Q: The target here is a DUF2019 domain-containing protein from Rhodopseudomonas, and the binder is a nanobody. What do the two chains look like, and how does the starting design sit?

Target sequence: MSGTSNSTMTAGELLDRYIELSIQQGTAIDLSDGSQINRLGSKIFRINDELKSRSGDQRRILFGLLSHQNPYVRYNAATSLIRIFPVEARNVLQTIADSKWYPLAGHAGMYLHMLDTRIVNWPKPGSAD
Starting design, the first working design: QVQLVESGGGSVQAGGSLRLSCAASGSTSNINAMAWFRQAPGKGREGVAVIGGGTYYADAVKGRFTISQDNAKNTLYLQMNSLKPEDTAMYYCAAAENPQFFSQLMRAEFYGYWGQGTQVTVSS

Predicted starting complex, target first:
């Protein structure tokens, strides 16, 4: 009776779903609908998880979304890709933060602050910091 | 993959203290936030304390619990003081790679890695 599981969807279908959910989440953010923001966020998180679990880490298919016309799609793609395409994802987050288009600009600024402070900062191989 | 192992649970009288530990191993360099959750029987997991871009606490534990970390040991801690019977629960360590928003970090569905839990029992 439940809908289609992420594990049975193609990468292309997951990409389309990711875009759809991100746009819906943007509407929920604009309406300050906290329960919808979180419900849609959970679904987006599950798509990330599915793509990450696939051979070769298929989150890379989200790369084109870093230039999507919808800023909520760009934001979500940047957070999904921050560890794979860090320069490109940080540039998107910085641009959103600098746009002053609140509340999303505020979220982008706080995300960048989290990355820069590295409060949870376990050693990486070869890192001197 | 990230593995999380909690320790330090036990039984204590009301007013007492416990310190929980969570040892992290594996691919930990990608973790942006960590948290303690707790679950009493018949209830969902509730956020207790979060560290990631700052520290955040559930209202019920503010001023009594302190989250901290030792990055050299890859270990997260929860210092629990002035314990009450309502703090009785299974306590879980959790880690998140890709939070969207800080407001989500107190919600269990946004954490991808979980420990097995450690029981805390507070008697009156």
């Amino acid at each position: 009776m439940s809908g289609t599981s992420n594990s049975t969807m193609t990468a292309g279908e997951l990409l389309d779903r990711y875009i759809e959910l991100s746009i819906q989440q943007g509407t929920a953010i604009d309406l300050s609908d906290g329960s919808q923001i979180n419900r849609l966020g959970s679904k987006i998180f599950r798509i990330n998880d599915e793509l990450k679990s696939r051979s070769g880490d298929q989150r890379r298919i989200l790369f084109g979304l870093l230039s999507h016309q919808n800023p909520y799609v760009r934001y979500n793609a940047a957070t999904s890709l921050i560890r794979i395409f860090p320069v490109e994802a940080r540039n998107v987050l910085q641009t959103i933060a600098d746009s002053k288009w609140y509340p999303l600009a505020g979220h982008a600024g706080m995300y960048l602050h989290m990355l820069d402070t590295r409060i949870v900062n376990w050693p990486k191989p070869g890192s001197a910091d | 993959q990230v593995q999380l192992v909690e320790s330090g649970g036990g039984s204590v009288q009301a007013g007492g203290s416990l310190r929980l530990s969570c040892a992290a191993s594996g691919s930990t360099s990608n973790i942006n936030a960590m948290a303690w959750f707790r679950q009493a029987p018949g209830k969902g997991r509730e956020g207790v304390a979060v560290i990631g871009g700052g520290t955040y606490y559930a209202d019920a534990v503010k001023g009594r619990f302190t989250i901290s970390q030792d990055n050299a040991k890859n270990t997260l801690y929860l210092q629990m003081n002035s314990l009450k019977p309502e703090d009785t629960a299974m306590y879980y360590c959790a880690a998140a790679e890709n939070p969207q928003f800080f407001s989500q970090l107190m919600r269990a569905e946004f954490y991808g890695y979980w420990g097995q839990g450690t029981q805390v029992t507070v008697s009156s």

A: Positions count straight along each chain, not by an antibody numbering scheme. The nanobody lies mostly across target helices, and its CDR3 does much of the work. There, F101 packs on the target's I29, Y75 and H107, Q100 hydrogen-bonds to Q25 and N76, F110 rests on N38, G41 and S42, and E97 forms a salt bridge with K52. CDR1 covers another patch, with N30 and N32 at the target's R83 and M34 against V120 and W122. In the framework, the Q69 and N71 side chains hydrogen-bond to the target's backbone at I119 and N121. All of this, poses and binding effects alike, is computed, and only experiments could confirm it.

Q: Take Q100->N in CDR3. Q100's side chain hydrogen-bonds to the target's Q25 and N76, and its backbone to Y75. Does the substitution do anything to binding at all?

A: Yes, it is predicted to weaken it, and by a lot, so the working design stays as it is. The model doesn't place N100 reliably, so no new contacts can be read. Asparagine keeps the amide but is shorter, and probably can't reach the same partners.

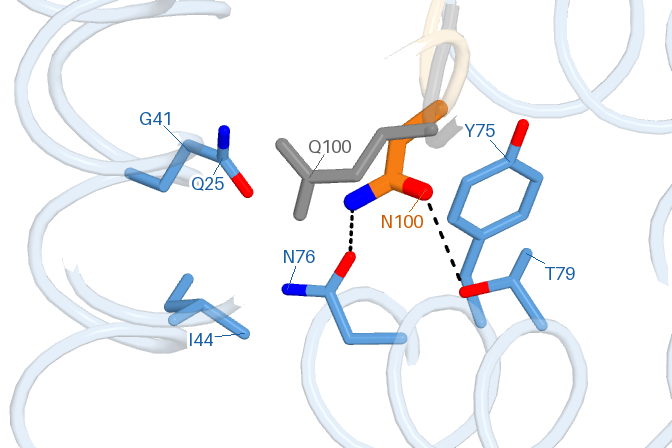
Close-up of Q100->N, with the old side chain gray, the new one orange and target residues including Q25, Y75, N76 and T79 blue. Each close-up shows one of several predicted models, with close polar atoms joined by dashes; the text counts only contacts that most of the models share.

Q: Next, F101->I, also in CDR3, where F101 packs on the target's I29, Y75 and H107. Claim: this variant and the working design bind about equally. True or false?

A: False; the variant is predicted to bind far worse, and F101 stays. I101 has no dependable position in the model. Isoleucine is still greasy but smaller and not aromatic, which may suit a site lined by Y75 and H107 less well.

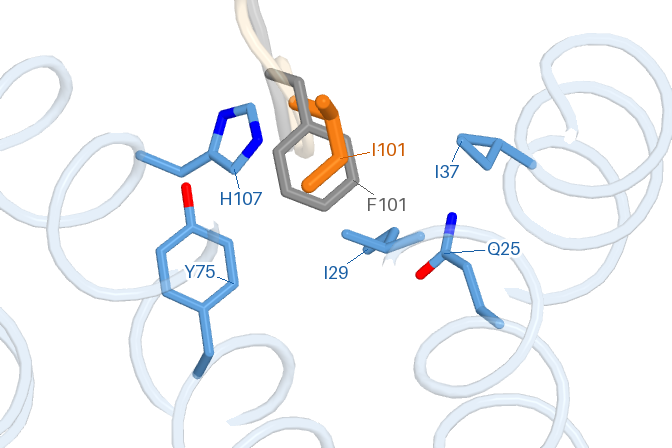
Close-up of F101->I beside the target's Q25, I29, I37, Y75 and H107.

Q: F110->Y adds one hydroxyl to a CDR3 ring that packs on the target's N38, G41 and S42. Does it hurt binding?

A: Yes, binding is expected to suffer, though less drastically than in the two designs before, and F110 is kept. The model gives Y110 no trustworthy placement. A likely reason is that the extra polar group is poorly accommodated where the plain ring fits.

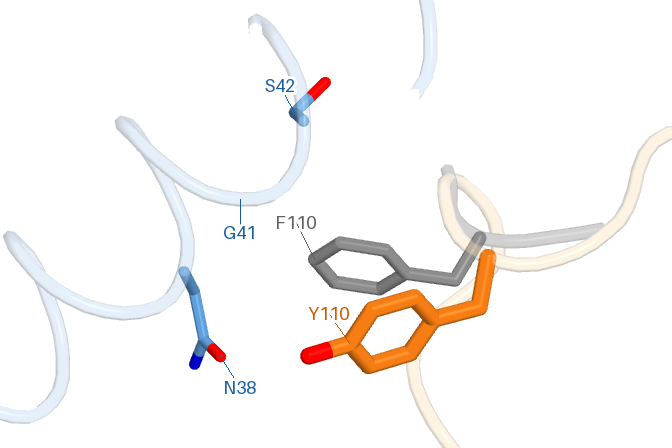
Close-up of F110->Y, laid onto the earlier design's pose, near the target's N38, G41 and S42.

Q: What does A33->G in CDR1 do to binding? A33 only grazes the target's V120.

A: Nothing notable; predicted binding holds steady, and the working design is unchanged. G33 makes no lasting contact, and elsewhere S29 loses K124, N71 loses its hydrogen bond to N121's backbone, and F102 loses M114. The methyl group was probably adding little, though the contacts don't explain why those other losses cost nothing visible.

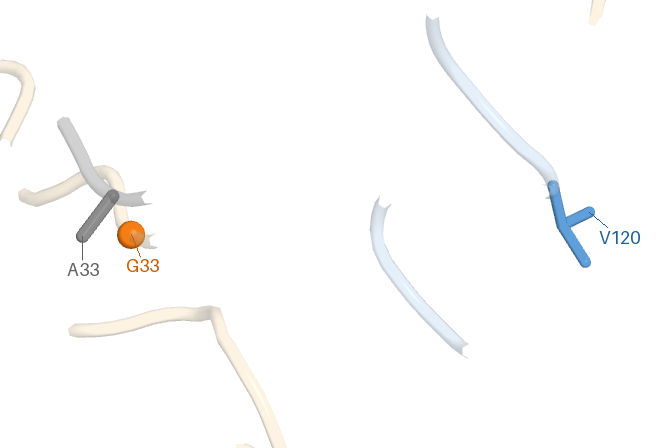
Close-up of A33->G near the target's V120.

Q: G112->D puts a negative charge at the end of CDR3, where G112 just brushes the target's F45. Does it do anything to binding at all?

A: Not really; it is modelled as neutral, and G112 stays. D112 now packs on F45, as does F110, while S29 lets go of K124. D112 also sits near the target's D49, and that repulsion between like charges may cancel the added packing.

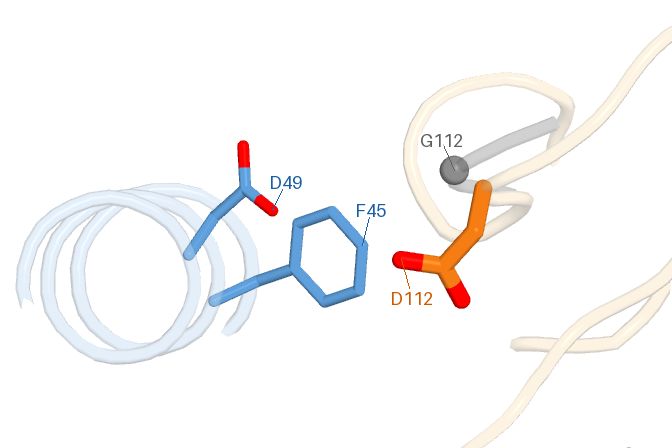
Close-up of G112->D with the target's F45 and D49.

Q: Back to F110, packed on the target's N38, G41 and S42, this time as F110->N. Claim: the variant and the working design bind about equally. True or false?

A: False; the variant is predicted to bind worse, so F110 remains. N110 isn't confidently placed. Asparagine is small and polar, and the likely loss is the broad ring surface.

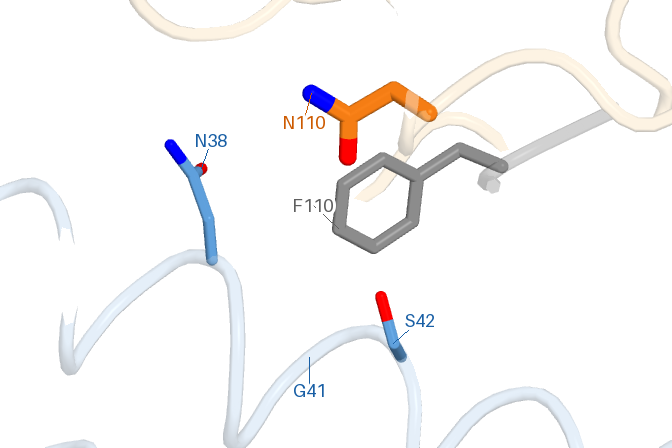
Close-up of F110->N near the target's N38, G41 and S42.

Q: Now two substitutions together: N32->D in CDR1 and F110->W in CDR3. N32 hydrogen-bonds to the target's R83 and packs on M114; F110 packs on N38, G41 and S42. Does the pair hurt binding?

A: Yes, the pair is expected to weaken it, and neither change is kept. Neither new side chain settles into a reliable position. Tryptophan may be too bulky for F110's spot, but the two changes aren't separated here, so the blame can't be assigned.

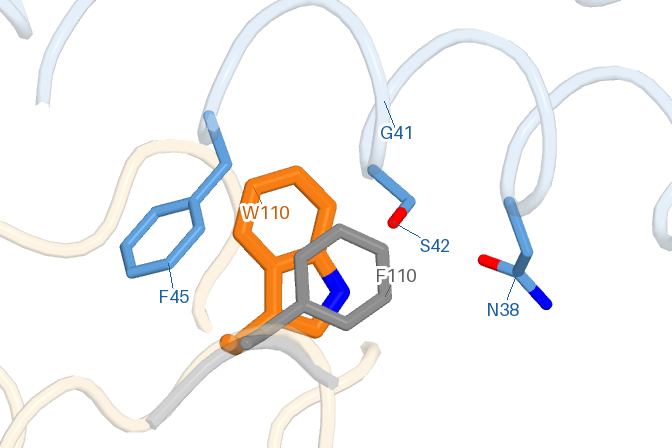
Close-up of F110->W, laid onto the earlier design's pose, with the target's N38, G41, S42 and F45.

Q: What does Q100->L do to binding? It swaps the amide that bonds to the target's Q25 and N76 for a greasy side chain of similar size.

A: It is predicted to weaken binding severely, and Q100 stays. The model finds no believable position for L100. Leucine can't hydrogen-bond through its side chain, so Q25 and N76 probably go unsatisfied.

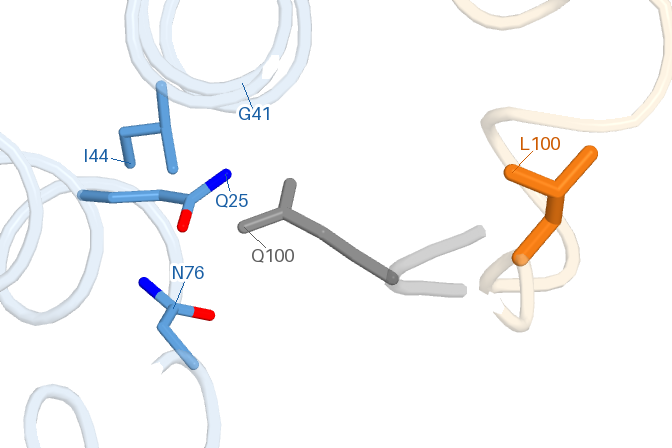
Close-up of Q100->L, laid onto the earlier design's pose, with the target's Q25, G41, I44 and N76.

Q: Another pair in CDR3: Q104->L and E109->W. Q104 skims the target's Q25, I37, N38 and G41, and E109 skims S42 and F45. Do they do anything to binding at all?

A: Yes, together they are predicted to weaken it greatly, so both are dropped. Neither new residue has a dependable pose. Both swaps trade a polar side chain for a greasy one, which may suit this partly polar stretch badly, but the pair can't say which does the harm.

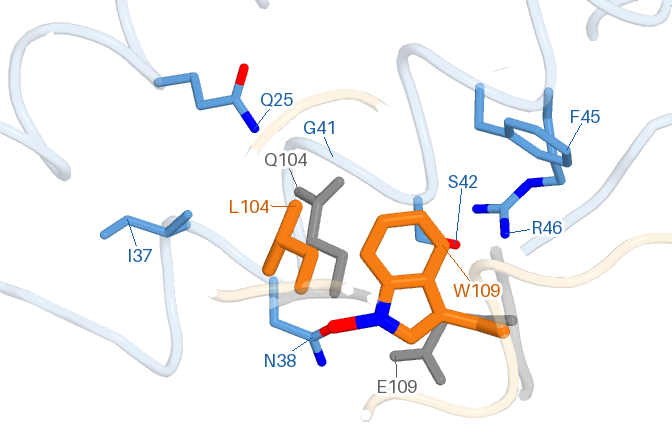
Close-up of Q104->L and E109->W with target residues including Q25, N38, S42 and F45.

Q: In CDR1, N30->S and N32->I come together. N30 packs on the target's R83; N32 hydrogen-bonds to R83 and packs on M114. Claim: this variant and the working design bind about equally. True or false?

A: False; the variant is predicted to bind better, and both substitutions carry forward into the working design. I32 packs on M114 and L115, S30 only skirts R83, R118 and D129, and F101 gains Q25. In exchange, S29 loses K124 and F102 loses M110 and M114. Greasy I32 against M114 and L115 is a plausible reason, though the pair isn't tested apart.

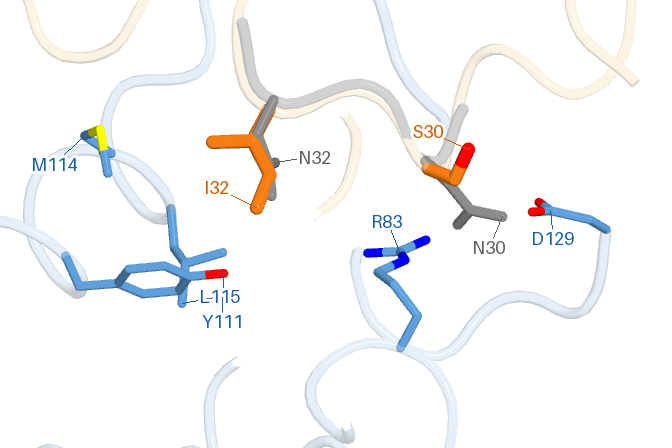
Close-up of N30->S and N32->I with the target's R83, Y111, M114, L115 and D129.

Q: L105->V trims a CDR3 residue that lightly touches the target's M114. Does it hurt binding?

A: Yes, it is expected to, and L105 stays. V105 touches M114 just as lightly, and M34 shifts from V120 to I119. These contacts don't really explain the drop; valine's smaller size may matter.

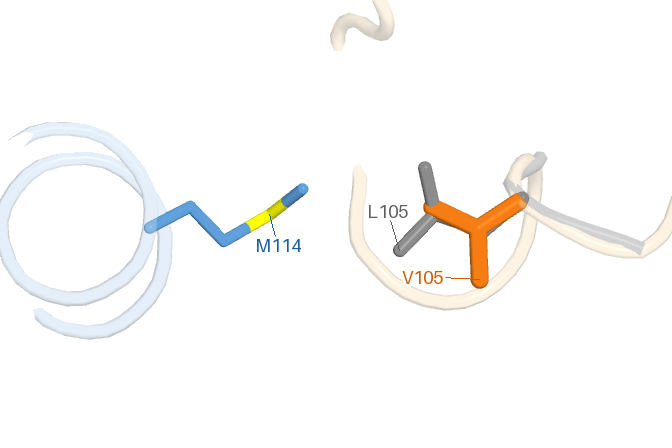
Close-up of L105->V near the target's M114.

Q: What do G52->P in CDR2 and P99->S in CDR3 do to binding together? G52 sits at the edge of contact with the target's M114 and I119, and P99 with T79, Y111 and M114.

A: They are predicted to weaken it sharply, and neither is kept. Both new residues lack a convincing pose. Polar S99 may suit M114 poorly, and P52 may be too bulky, but the two effects can't be told apart.

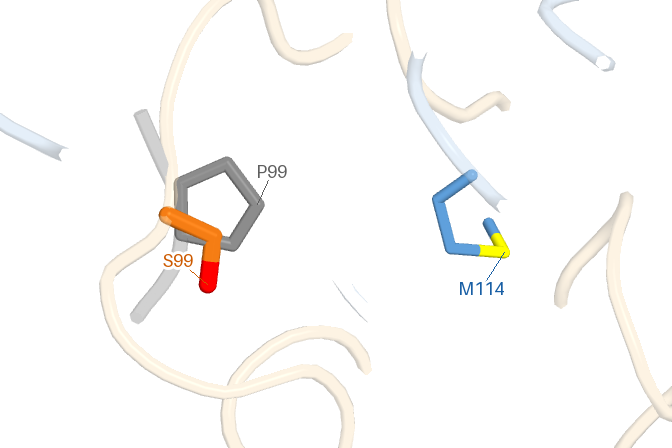
Close-up of P99->S near the target's M114.

Q: E109->L and Y113->H also come as a pair in CDR3. E109 skims the target's S42 and F45, while Y113 hydrogen-bonds to K52. Do they do anything to binding at all?

A: Yes, they are modelled as weakening it, and the working design keeps E109 and Y113. L109 packs on S42 and F102 gains M110, but H113 holds no steady contact. Losing the polar link to K52 may outweigh the new packing, though the pair doesn't prove it.

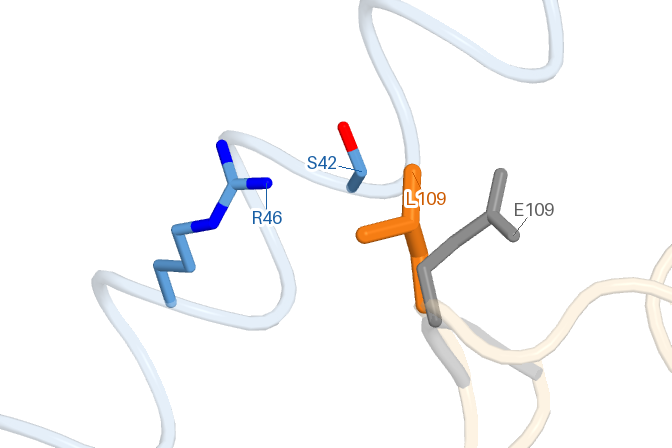
Close-up of E109->L with the target's S42 and R46.

Q: L105 again, now enlarged: L105->F, beside the target's M114. Claim: the variant and the working design bind about equally. True or false?

A: False; the variant is predicted to bind worse, so leucine stays. F105 actually packs more firmly on M114, so the contacts alone don't explain the loss. The bulkier ring may fit its surroundings poorly.

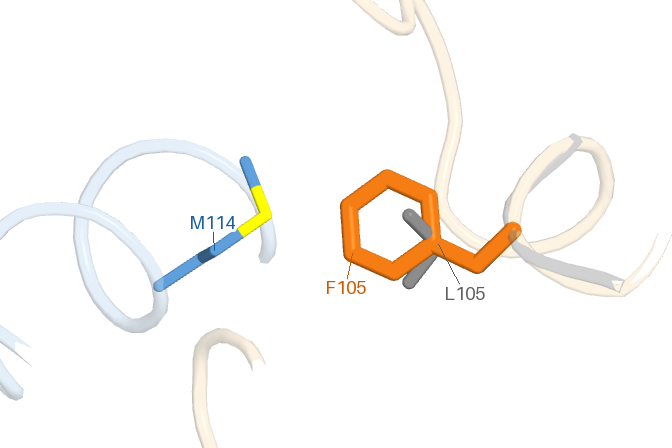
Close-up of L105->F near the target's M114.

Q: Q100->N returns, now with E109->W. Q100 still bonds to the target's Q25, N76 and Y75, and E109 still skims S42 and F45. Does the pair hurt binding?

A: Yes, a large loss is predicted, and both are left out. Neither new side chain is confidently placed. Q100->N was just as damaging alone in the starting design, so the shorter amide could account for much of this; what E109->W adds is unknown.

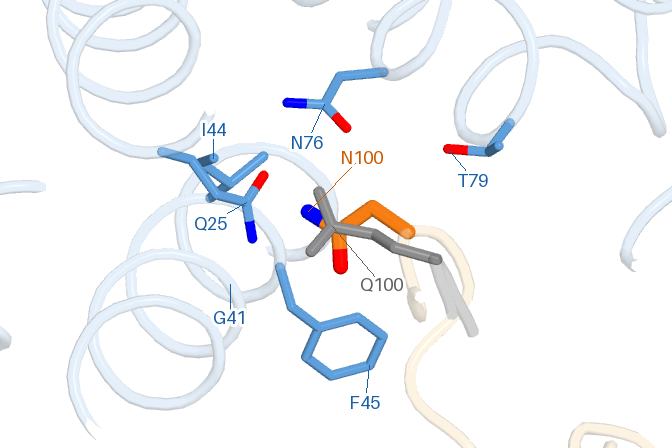
Close-up of Q100->N with target residues including Q25, F45, N76 and T79.

Q: What does P99->I do to binding? P99 makes only slight contact with the target's T79, Y111 and M114.

A: It is predicted to strengthen binding, and I99 joins the working design. I99 packs on M114, Q100 hydrogen-bonds to and packs on T79, and F102's backbone hydrogen-bonds to H107. Q100 loses Q25, R107 loses N38, and F110 loses G41. The larger greasy side chain against M114 is the likeliest gain.

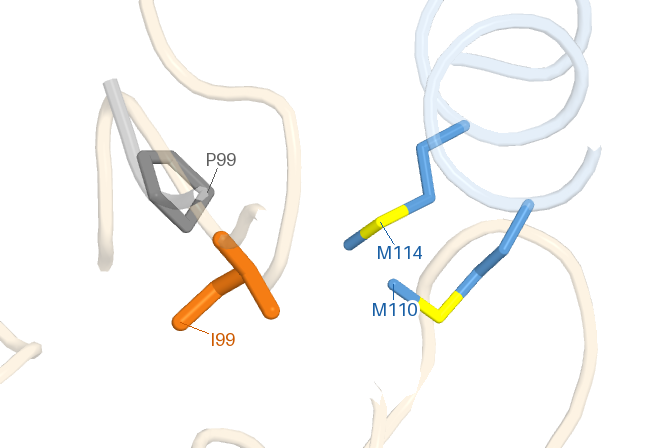
Close-up of P99->I with the target's M110 and M114.

Q: Next door, F102->P. F102 packs on the target's H107 and M110, and its backbone hydrogen-bonds to H107. Does the substitution do anything to binding at all?

A: Yes, it is predicted to strengthen it, and P102 is carried forward. P102 still packs on H107 and M110 but gives up the backbone hydrogen bond, while F110 packs on G41 and S42. Proline is smaller yet still nonpolar, which may be enough here; the contacts only partly explain the improvement.

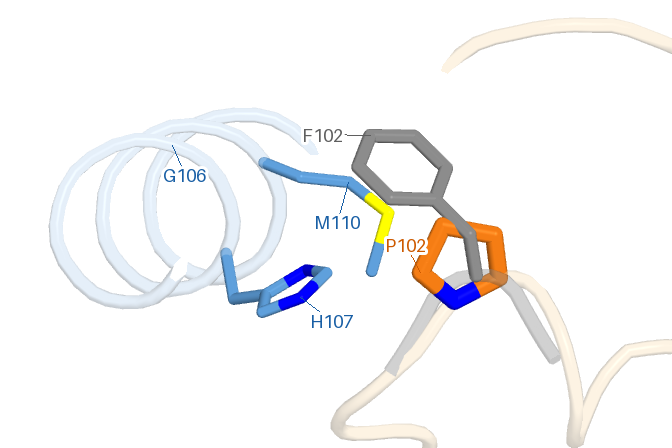
Close-up of F102->P with the target's G106, H107 and M110.

Q: F101->D replaces the ring that packs on the target's Q25, I29, I37, Y75 and H107. Claim: the variant and the working design bind about equally. True or false?

A: False; the variant is predicted to bind far worse, and F101 stays. D101 has no reliable pose. A charged side chain is a poor match for a largely greasy, aromatic site.

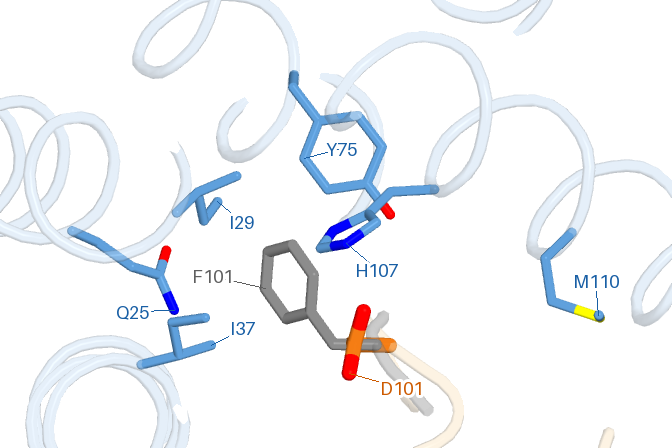
Close-up of F101->D with target residues including I29, I37, Y75 and H107.

Q: Which design comes out best overall, and how does it differ from the start?

A: The best is the working design with N30->S, N32->I, P99->I and F102->P. It is predicted to bind far better than the starting design, with a confidently modelled interface.

Final design: QVQLVESGGGSVQAGGSLRLSCAASGSTSSIIAMAWFRQAPGKGREGVAVIGGGTYYADAVKGRFTISQDNAKNTLYLQMNSLKPEDTAMYYCAAAENIQFPSQLMRAEFYGYWGQGTQVTVSS

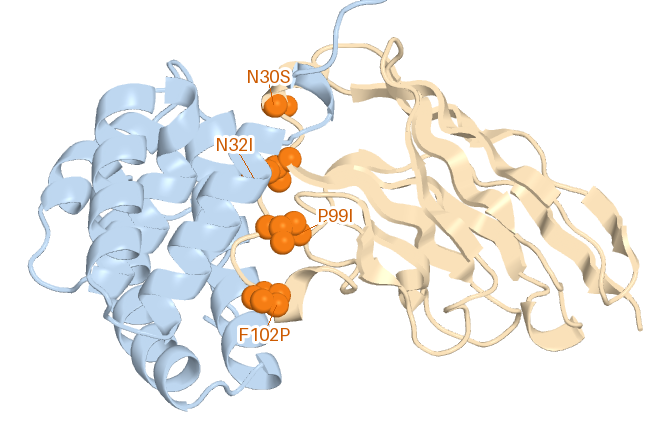
The whole final complex, target pale blue and binder pale orange, with the side chains that differ from the start as orange spheres.

Q: So what does this target want from a binder?

A: The predictions favor an aromatic F101 in the site formed by the target's Q25, I29, I37, Y75 and H107; neither isoleucine nor aspartate replaces it. They favor glutamine at 100, with both its length and its amide, since asparagine and leucine each cost a great deal. In the final model it bonds to N76 and T79. At 110 they favor a plain phenylalanine on N38, G41 and S42: tyrosine and asparagine do worse, as does tryptophan, though only alongside N32->D.

Around M114, greasy side chains look best. Isoleucine at 99 helps on its own, and isoleucine at 32 is part of a helpful pair. More packing isn't always better, though: at 105, leucine beats both smaller valine and larger phenylalanine. At 102, compact proline is preferred to phenylalanine.

Near K52, it seems sensible to keep E97, whose salt bridge persists in the final model, and Y113, though E97 is never varied and Y113 changes only in a pair. E109 is also best left alone, since every pair that replaces it does worse, but its own share is unproven. The things to avoid are a charge at 101, a shortened or greasy 100, and added polarity at 110.